# Tuning an antibody against the helices of a phycobilisome protein

The starting antibody covers a largely helical surface on a phycobilisome protein from Planktothrix, where hydrophobic side chains sit among exposed acidic ones.

Target sequence: MLTELQRLSIEADGRYATPEELEFLKSYLETFRYRISAYQKLQKYEPIILQKIQNKLIKTNPQIFMKGSIDFTSKWRLDTIRVLRYSAMVLLINDPDYLQERLLTWFATILQAFKVQDITEFTYQAMSDVLEDYLTPEEKNVFFPLIELNIAILCKKRTS

Starting antibody Fv: VH: QVQLLESGGKLVKPGGSLRLSCAASGFTFSDYAMIWIRQAPGKGLEWISYIDFNSYVKIYADSLMGRFTISRDNAKNSLYLQMNSLRTEDTAVYYCARTIGLGNKSSYFHRPLDHWGQGTLVTVSS VL: DIVMTQSPLSLPVTPGEPASISCRSSQSLVIYDGKSYLEWYLQKPGQSPQLLIYLASNRFSGVPDRFSGSGSGTDFTLKISRVEAEDAGVYYCMQSRQFPLTFGGGTKVEIK

Predicted structure:
Amino acid sequence: MLTELQRLSIEADGRYATPEELEFLKSYLETFRYRISAYQKLQKYEPIILQKIQNKLIKTNPQIFMKGSIDFTSKWRLDTIRVLRYSAMVLLINDPDYLQERLLTWFATILQAFKVQDITEFTYQAMSDVLEDYLTPEEKNVFFPLIELNIAILCKKRTS
Amino acid sequence: QVQLLESGGKLVKPGGSLRLSCAASGFTFSDYAMIWIRQAPGKGLEWISYIDFNSYVKIYADSLMGRFTISRDNAKNSLYLQMNSLRTEDTAVYYCARTIGLGNKSSYFHRPLDHWGQGTLVTVSS
Amino acid sequence: DIVMTQSPLSLPVTPGEPASISCRSSQSLVIYDGKSYLEWYLQKPGQSPQLLIYLASNRFSGVPDRFSGSGSGTDFTLKISRVEAEDAGVYYCMQSRQFPLTFGGGTKVEIK
Repeated sequence: MLTELQRLSIEADGRYATPEELEFLKSYLETFRYRISAYQKLQKYEPIILQKIQNKLIKTNPQIFMKGSIDFTSKWRLDTIRVLRYSAMVLLINDPDYLQERLLTWFATILQAFKVQDITEFTYQAMSDVLEDYLTPEEKNVFFPLIELNIAILCKKRTS
Repeated sequence: QVQLLESGGKLVKPGGSLRLSCAASGFTFSDYAMIWIRQAPGKGLEWISYIDFNSYVKIYADSLMGRFTISRDNAKNSLYLQMNSLRTEDTAVYYCARTIGLGNKSSYFHRPLDHWGQGTLVTVSS
Repeated sequence: DIVMTQSPLSLPVTPGEPASISCRSSQSLVIYDGKSYLEWYLQKPGQSPQLLIYLASNRFSGVPDRFSGSGSGTDFTLKISRVEAEDAGVYYCMQSRQFPLTFGGGTKVEIK
């Protein structure tokens, strides 16, 4: 929304926007109630969502949060909460470019330097499985692509 | 009945451009991620591009070197592939495929190609 | 990139006899859920590919019981218990574990 509104204000300066140039607004309006409903569920269930993700990862690999003798569970939880809250804001405003700009410069560089991309990938894959119990199909339609974007940004090579 | 129908394949000279379309029917198009795959004559299958149902994530095979752009129009139930700077090695049958979407009972990140179009032939030759 | 290797490249089969096709990945296809992210497709002559098996062992809707998939991790097998004439074509495995999605080189099944 914000990025596309800014672009439209520049490109349509001194004229009316075309129906094609306004299509992003129509799409946003059609999904508006689902974005709000999903946002409120993420806020309400955040602690439960995090605990269920942790339980799923530990079930298949009990040592997943250990590096040598150091337990990274608390750091992982804080990082995952931060990404989830940024993703929830992007869900609400429908601006994936905003998520990429705010998140990429810090987390992707840090995660590559510590070689924890596998844990990060598994975290967001498990997040989608946990959210199946909380989100309707319409809510998943607007949120699950953002989980996928988190993986693409945080775990894989840059597309720039 | 799920249907995917590619169109726009034709003979194009090297360096030319071409836009492929894939018309979808028989399912809720906006609930499914979409994929382009190609098959050079007498060769195997090559994945070339992916787009999610909201166009937040677009992924390309490295072999495309930034020459192709995937897009979709959910209001028109259509998937597109813009191909620029075409080379002779781009000669192939191009298939669109859908992956299992929001109604699937496996992980969202499981991406089997459950329905394929019939393909459209792109020939790049001088 | 995950390299997928199929064998054999060509498989002549007498109708009514079993067939077995092997697929090997260069790395594990397992994610946190313990499932192996491998699919099998059949491309009949003159047709587009069709999904047979997903997640290594699950038959897709409408696929006959004579098709079965097995294996986990890096080694996978597609079996046809009694080959029929309509089973002729090229069989491909594909890993769906990560991008880029990658296919095996194909196994051409010919009916003799």

Numbering runs sequentially along each chain. Heavy-chain CDR-H2 lies over the target's P145 and L146, CDR-H3 meets its E148, and light-chain CDR-L1 reaches its F122. All structures and effects on binding here come from a structure prediction model's assessment of the interface, not from measurement. Each mutant is compared with the parent, the best design up to that point.

## CDR-H2 and the patch around target P145

The first mutation is heavy-chain D52->F. The aspartate rests on the target's P145, close to the like charge of E148. The mutant ranks far worse, and the model cannot place it with confidence. Removing the charge might seem helpful, but a phenyl ring may be too bulky here.

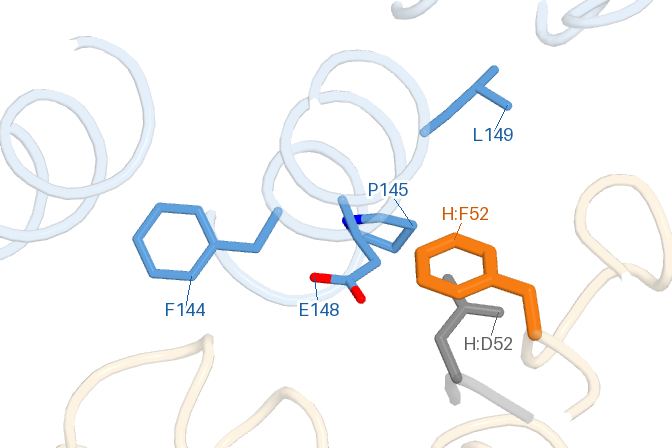
Heavy-chain D52->F near target P145 and E148, with the old side chain gray, the new one orange and target residues blue. Each close-up shows one of several predicted models, with close polar atoms joined by dashes; some don't hold up in repeat predictions, and the text doesn't count them.

Heavy-chain Y56->F alters a tyrosine that hydrogen-bonds to the target's N94 and lies against P96, P145 and L146. It too ranks far worse. The ring touches all four residues but loses the hydrogen bond, perhaps leaving a greasy edge against a polar amide.

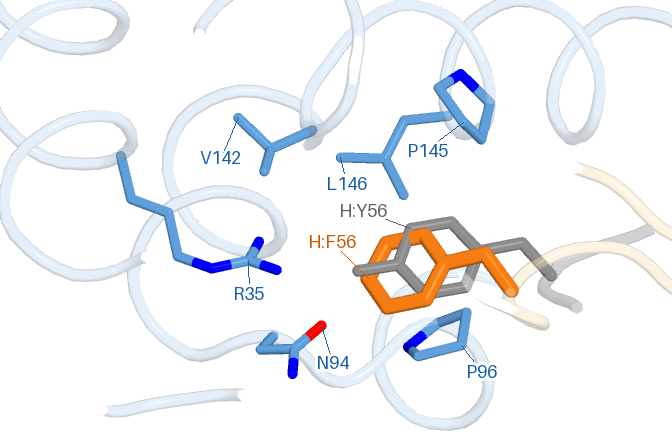
Heavy-chain Y56->F among target N94, P96, P145 and L146.

Heavy-chain Y56->I replaces the same tyrosine and its ring altogether. This mutant ranks better and becomes the parent. Isoleucine keeps the contacts with target P96, P145 and L146 and adds L149, while heavy-chain D52 no longer sits close to E148. The N94 hydrogen bond is evidently dispensable, and a branched aliphatic side chain probably fits this hydrophobic patch better than a ring.

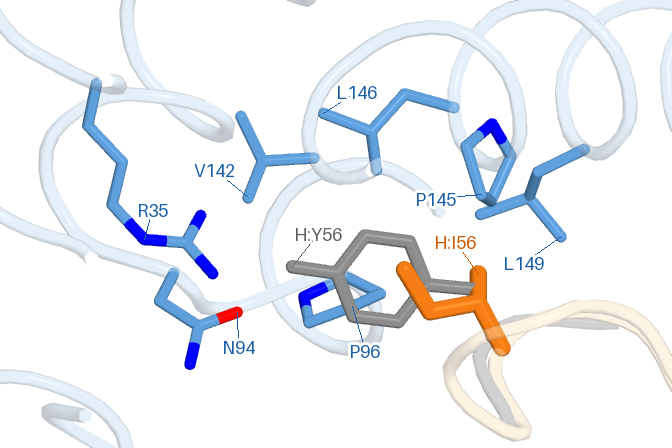
Heavy-chain Y56->I with target P96, P145, L146 and L149.

## CDR-H3 and its surroundings

Heavy-chain H110->R changes a histidine with no consistent target contact. The result ranks far worse. No reliable binding mode emerges, so contacts cannot say why.

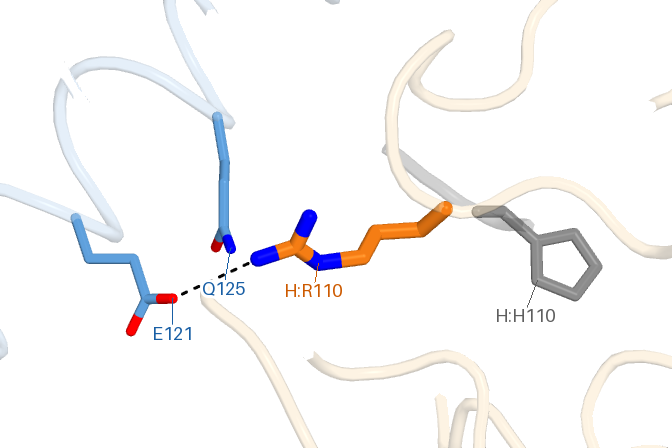
Heavy-chain H110->R with target E121 and Q125.

Next comes heavy-chain L102->K, where the leucine leans on the target's K140 and N141. The mutant ranks worse. Lysine hydrogen-bonds to N141 but leaves K140, possibly because their charges repel. Heavy-chain I56 also loses target L146, and D52 is again close to E148.

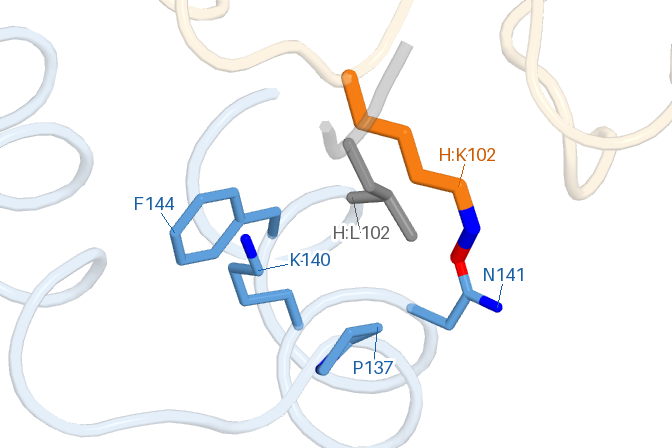
Heavy-chain L102->K beside target K140 and N141.

Heavy-chain D52->E + L102->P + S107->Q changes three contacts at once: D52 with the target's P145, L102 with K140 and N141, and the hydrogen bond from S107 to D129. The combination ranks far worse, and its placement is uncertain. No single mutation can be blamed.

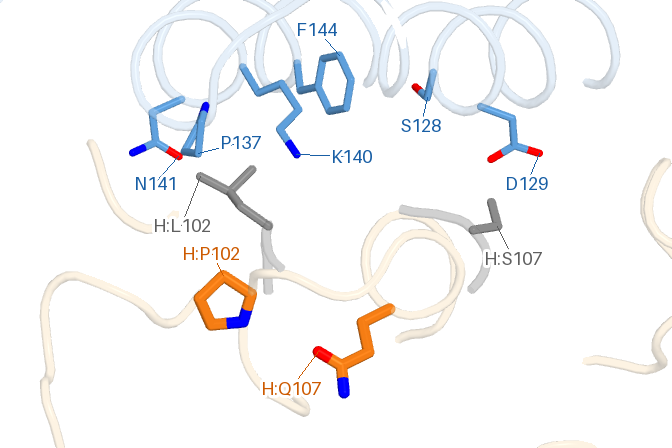
Heavy-chain L102->P and S107->Q with target D129, K140 and N141.

Heavy-chain S106->P puts proline in place of a serine that makes no lasting contact with the target. It ranks far worse than the parent. The proline only grazes target D129, while heavy-chain L102 loses K140 and D52 slips off P145, ending up near E148. Proline restricts the backbone, which may disturb this arrangement of the loops.

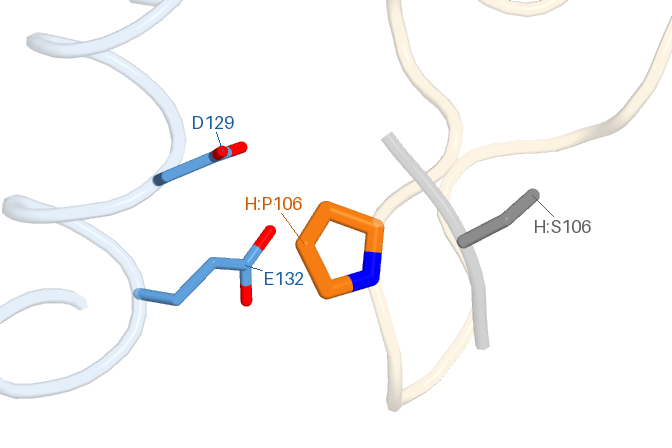
Heavy-chain S106->P near target D129 and E132, with the old binder laid onto the new pose.

## CDR-L1 at target F122

In light-chain I31->P, the residue replaced sits against the target's F122. This mutant ranks far worse, with no dependable docking position. Proline may remove a useful hydrophobic contact, distort the loop, or both.

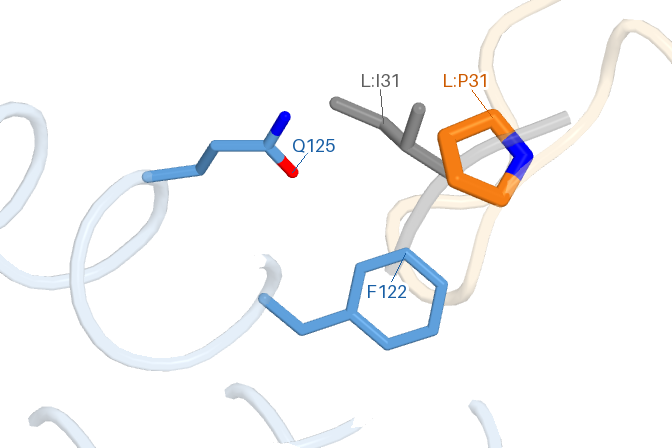
Light-chain I31->P near target F122 and Q125, with the mutant laid onto the earlier design's pose.

## The heavy-chain loops around target E148

Heavy-chain D52->N + L102->K + S106->P replaces the aspartate on target P145, the leucine on K140 and N141, and the serine that has no regular partner. The mutant ranks better, and all three mutations pass into the new parent.

The antibody shifts on the target. N52 hydrogen-bonds to target E148, P106 settles against S128, and K102 has no stable contact, while heavy-chain N104 takes over K140 and N141. A neutral amide plausibly suits the neighborhood of E148 better than an acid. Still, D52->N is never tested alone and the other two each rank worse singly, so the credit belongs to the set.

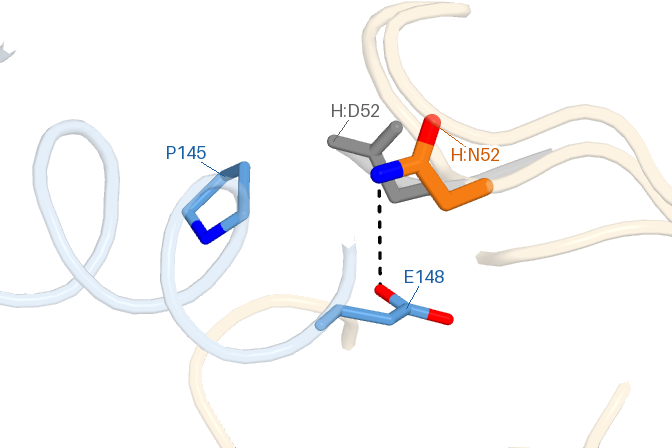
Heavy-chain D52->N beside target P145 and E148.

In this parent, heavy-chain H110 just brushes the target's E148. The mutant H110->E ranks far worse. Glutamate finds no steady partner, and heavy-chain N104 loses its packing against target K140 and N141. Another negative charge is probably unwelcome near this acidic surface.

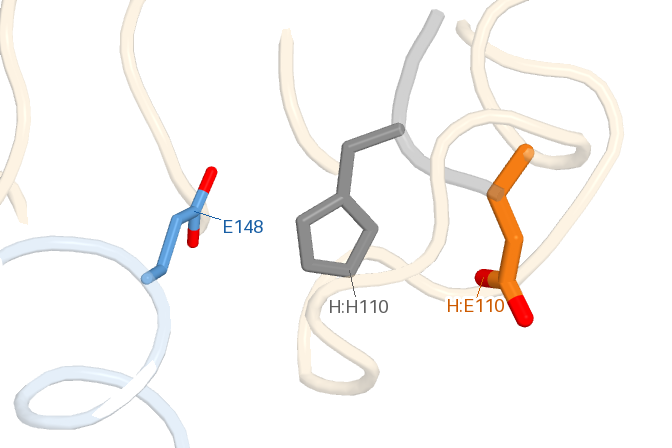
Heavy-chain H110->E with target E148.

Heavy-chain H110->R now replaces that same lightly engaged histidine. This time it ranks better, and it is carried forward. The antibody shifts again, and arginine forms a salt bridge with the target's E121. Heavy-chain I56 gains V142 and P145 but loses L149, and N52 gives up its hydrogen bond to E148. Since the identical mutation ranks far worse in the earlier parent, the intervening three mutations probably let the arginine reach its partner.

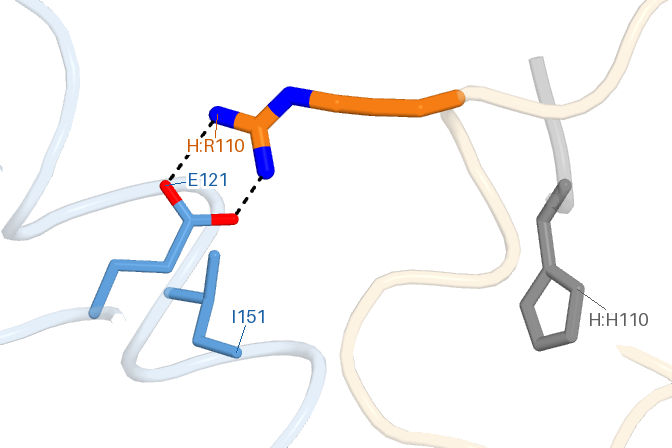
Heavy-chain H110->R with target E121 and I151, with the old binder laid onto the new pose.

Heavy-chain Y108->H changes a tyrosine that hydrogen-bonds to the target's E148 in the starting design but by now hardly reaches it. The ranking is about the same, and the parent stays. Histidine makes equally faint contact, suggesting that this side chain contributes little in the current arrangement.

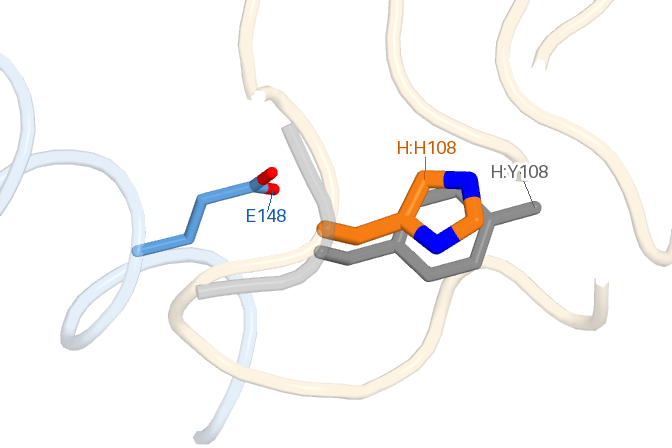
Heavy-chain Y108->H near target E148.

## Packing by CDR-H2 and CDR-L1

Heavy-chain I56->T alters the isoleucine nestled against the target's P96, V142 and P145. The mutant ranks worse. Threonine retains only a glancing contact with P145, and heavy-chain F109 loses a backbone hydrogen bond to E148. Though also branched, threonine is probably too small and polar to cover the patch.

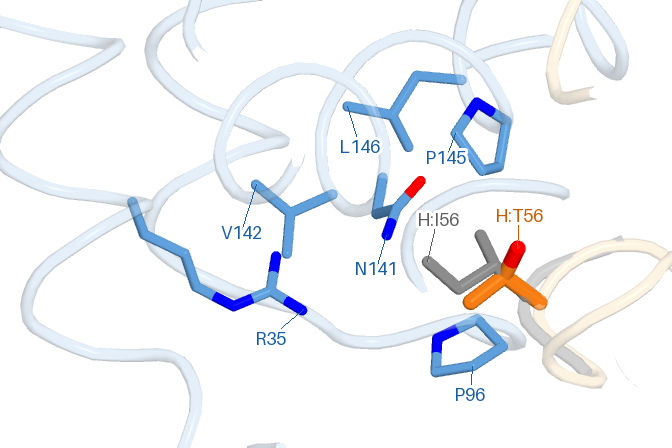
Heavy-chain I56->T with target P96, V142 and P145.

Light-chain Y32->R replaces a ring lying across the target's D118, E121, F122 and Q125. It ranks worse than the parent. Arginine touches only D118 and F122 and forms no salt bridge, despite the nearby acids. The tyrosine's broad, flat surface seems more useful here than a positive charge.

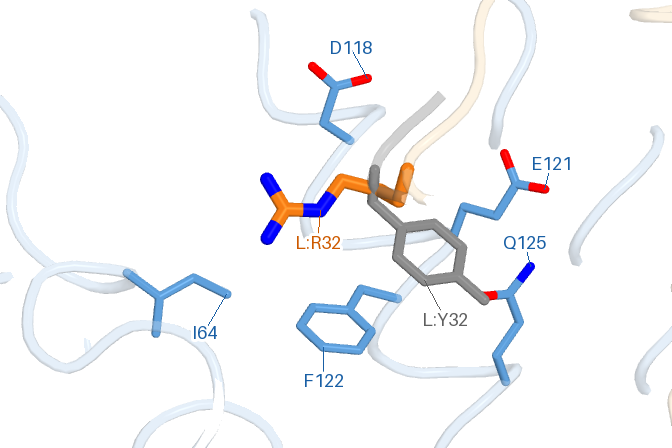
Light-chain Y32->R among target D118, E121, F122 and Q125.

## What this surface asks of a binder

The best design carries heavy-chain D52->N + Y56->I + L102->K + S106->P + H110->R. It ranks far better than the starting antibody, and its predicted interface is confident.

Its sequence: VH: QVQLLESGGKLVKPGGSLRLSCAASGFTFSDYAMIWIRQAPGKGLEWISYINFNSIVKIYADSLMGRFTISRDNAKNSLYLQMNSLRTEDTAVYYCARTIGKGNKPSYFRRPLDHWGQGTLVTVSS VL: DIVMTQSPLSLPVTPGEPASISCRSSQSLVIYDGKSYLEWYLQKPGQSPQLLIYLASNRFSGVPDRFSGSGSGTDFTLKISRVEAEDAGVYYCMQSRQFPLTFGGGTKVEIK

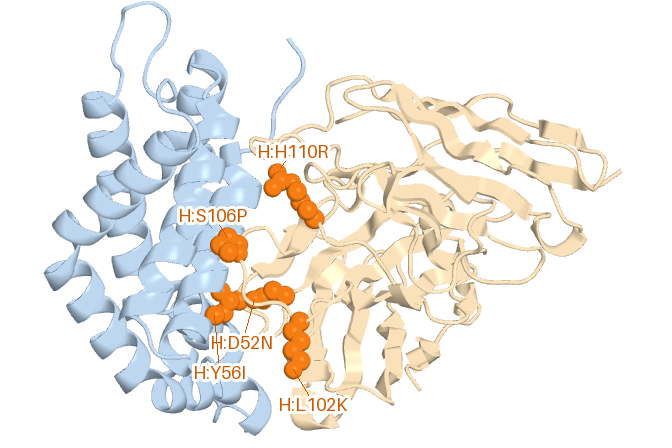
The final complex, with the target pale blue, the binder pale orange and side chains that differ from the start as orange spheres.

The predictions favor hydrophobic cover around the target's P145, supplied by heavy-chain F53, I56 and V57. Position 56 does best with isoleucine, and neither phenylalanine nor threonine is a good substitute. Heavy-chain Y50 and the backbone of F109 hydrogen-bond to target E148, while the F109 ring lies against I151 and A152. Light-chain Y32 provides an aromatic face for the area around target F122.

Target acids pair with basic residues: E121 with heavy-chain R110, E132 with heavy-chain K105, and D118 with light-chain R97. Light-chain Q27, Q98 and F99 add hydrogen bonds to the target's K156 and K157. Of these contacts, only that of R110 is tested by mutation, and it is favored only once heavy-chain N52, K102 and P106 are present.

The predictions argue against a bulky ring at heavy-chain 52, an acid at heavy-chain 110, proline at light-chain 31 and arginine at light-chain 32. They also favor judging CDR-H3 mutations in context, since one that ranks worse in one parent can rank better in another.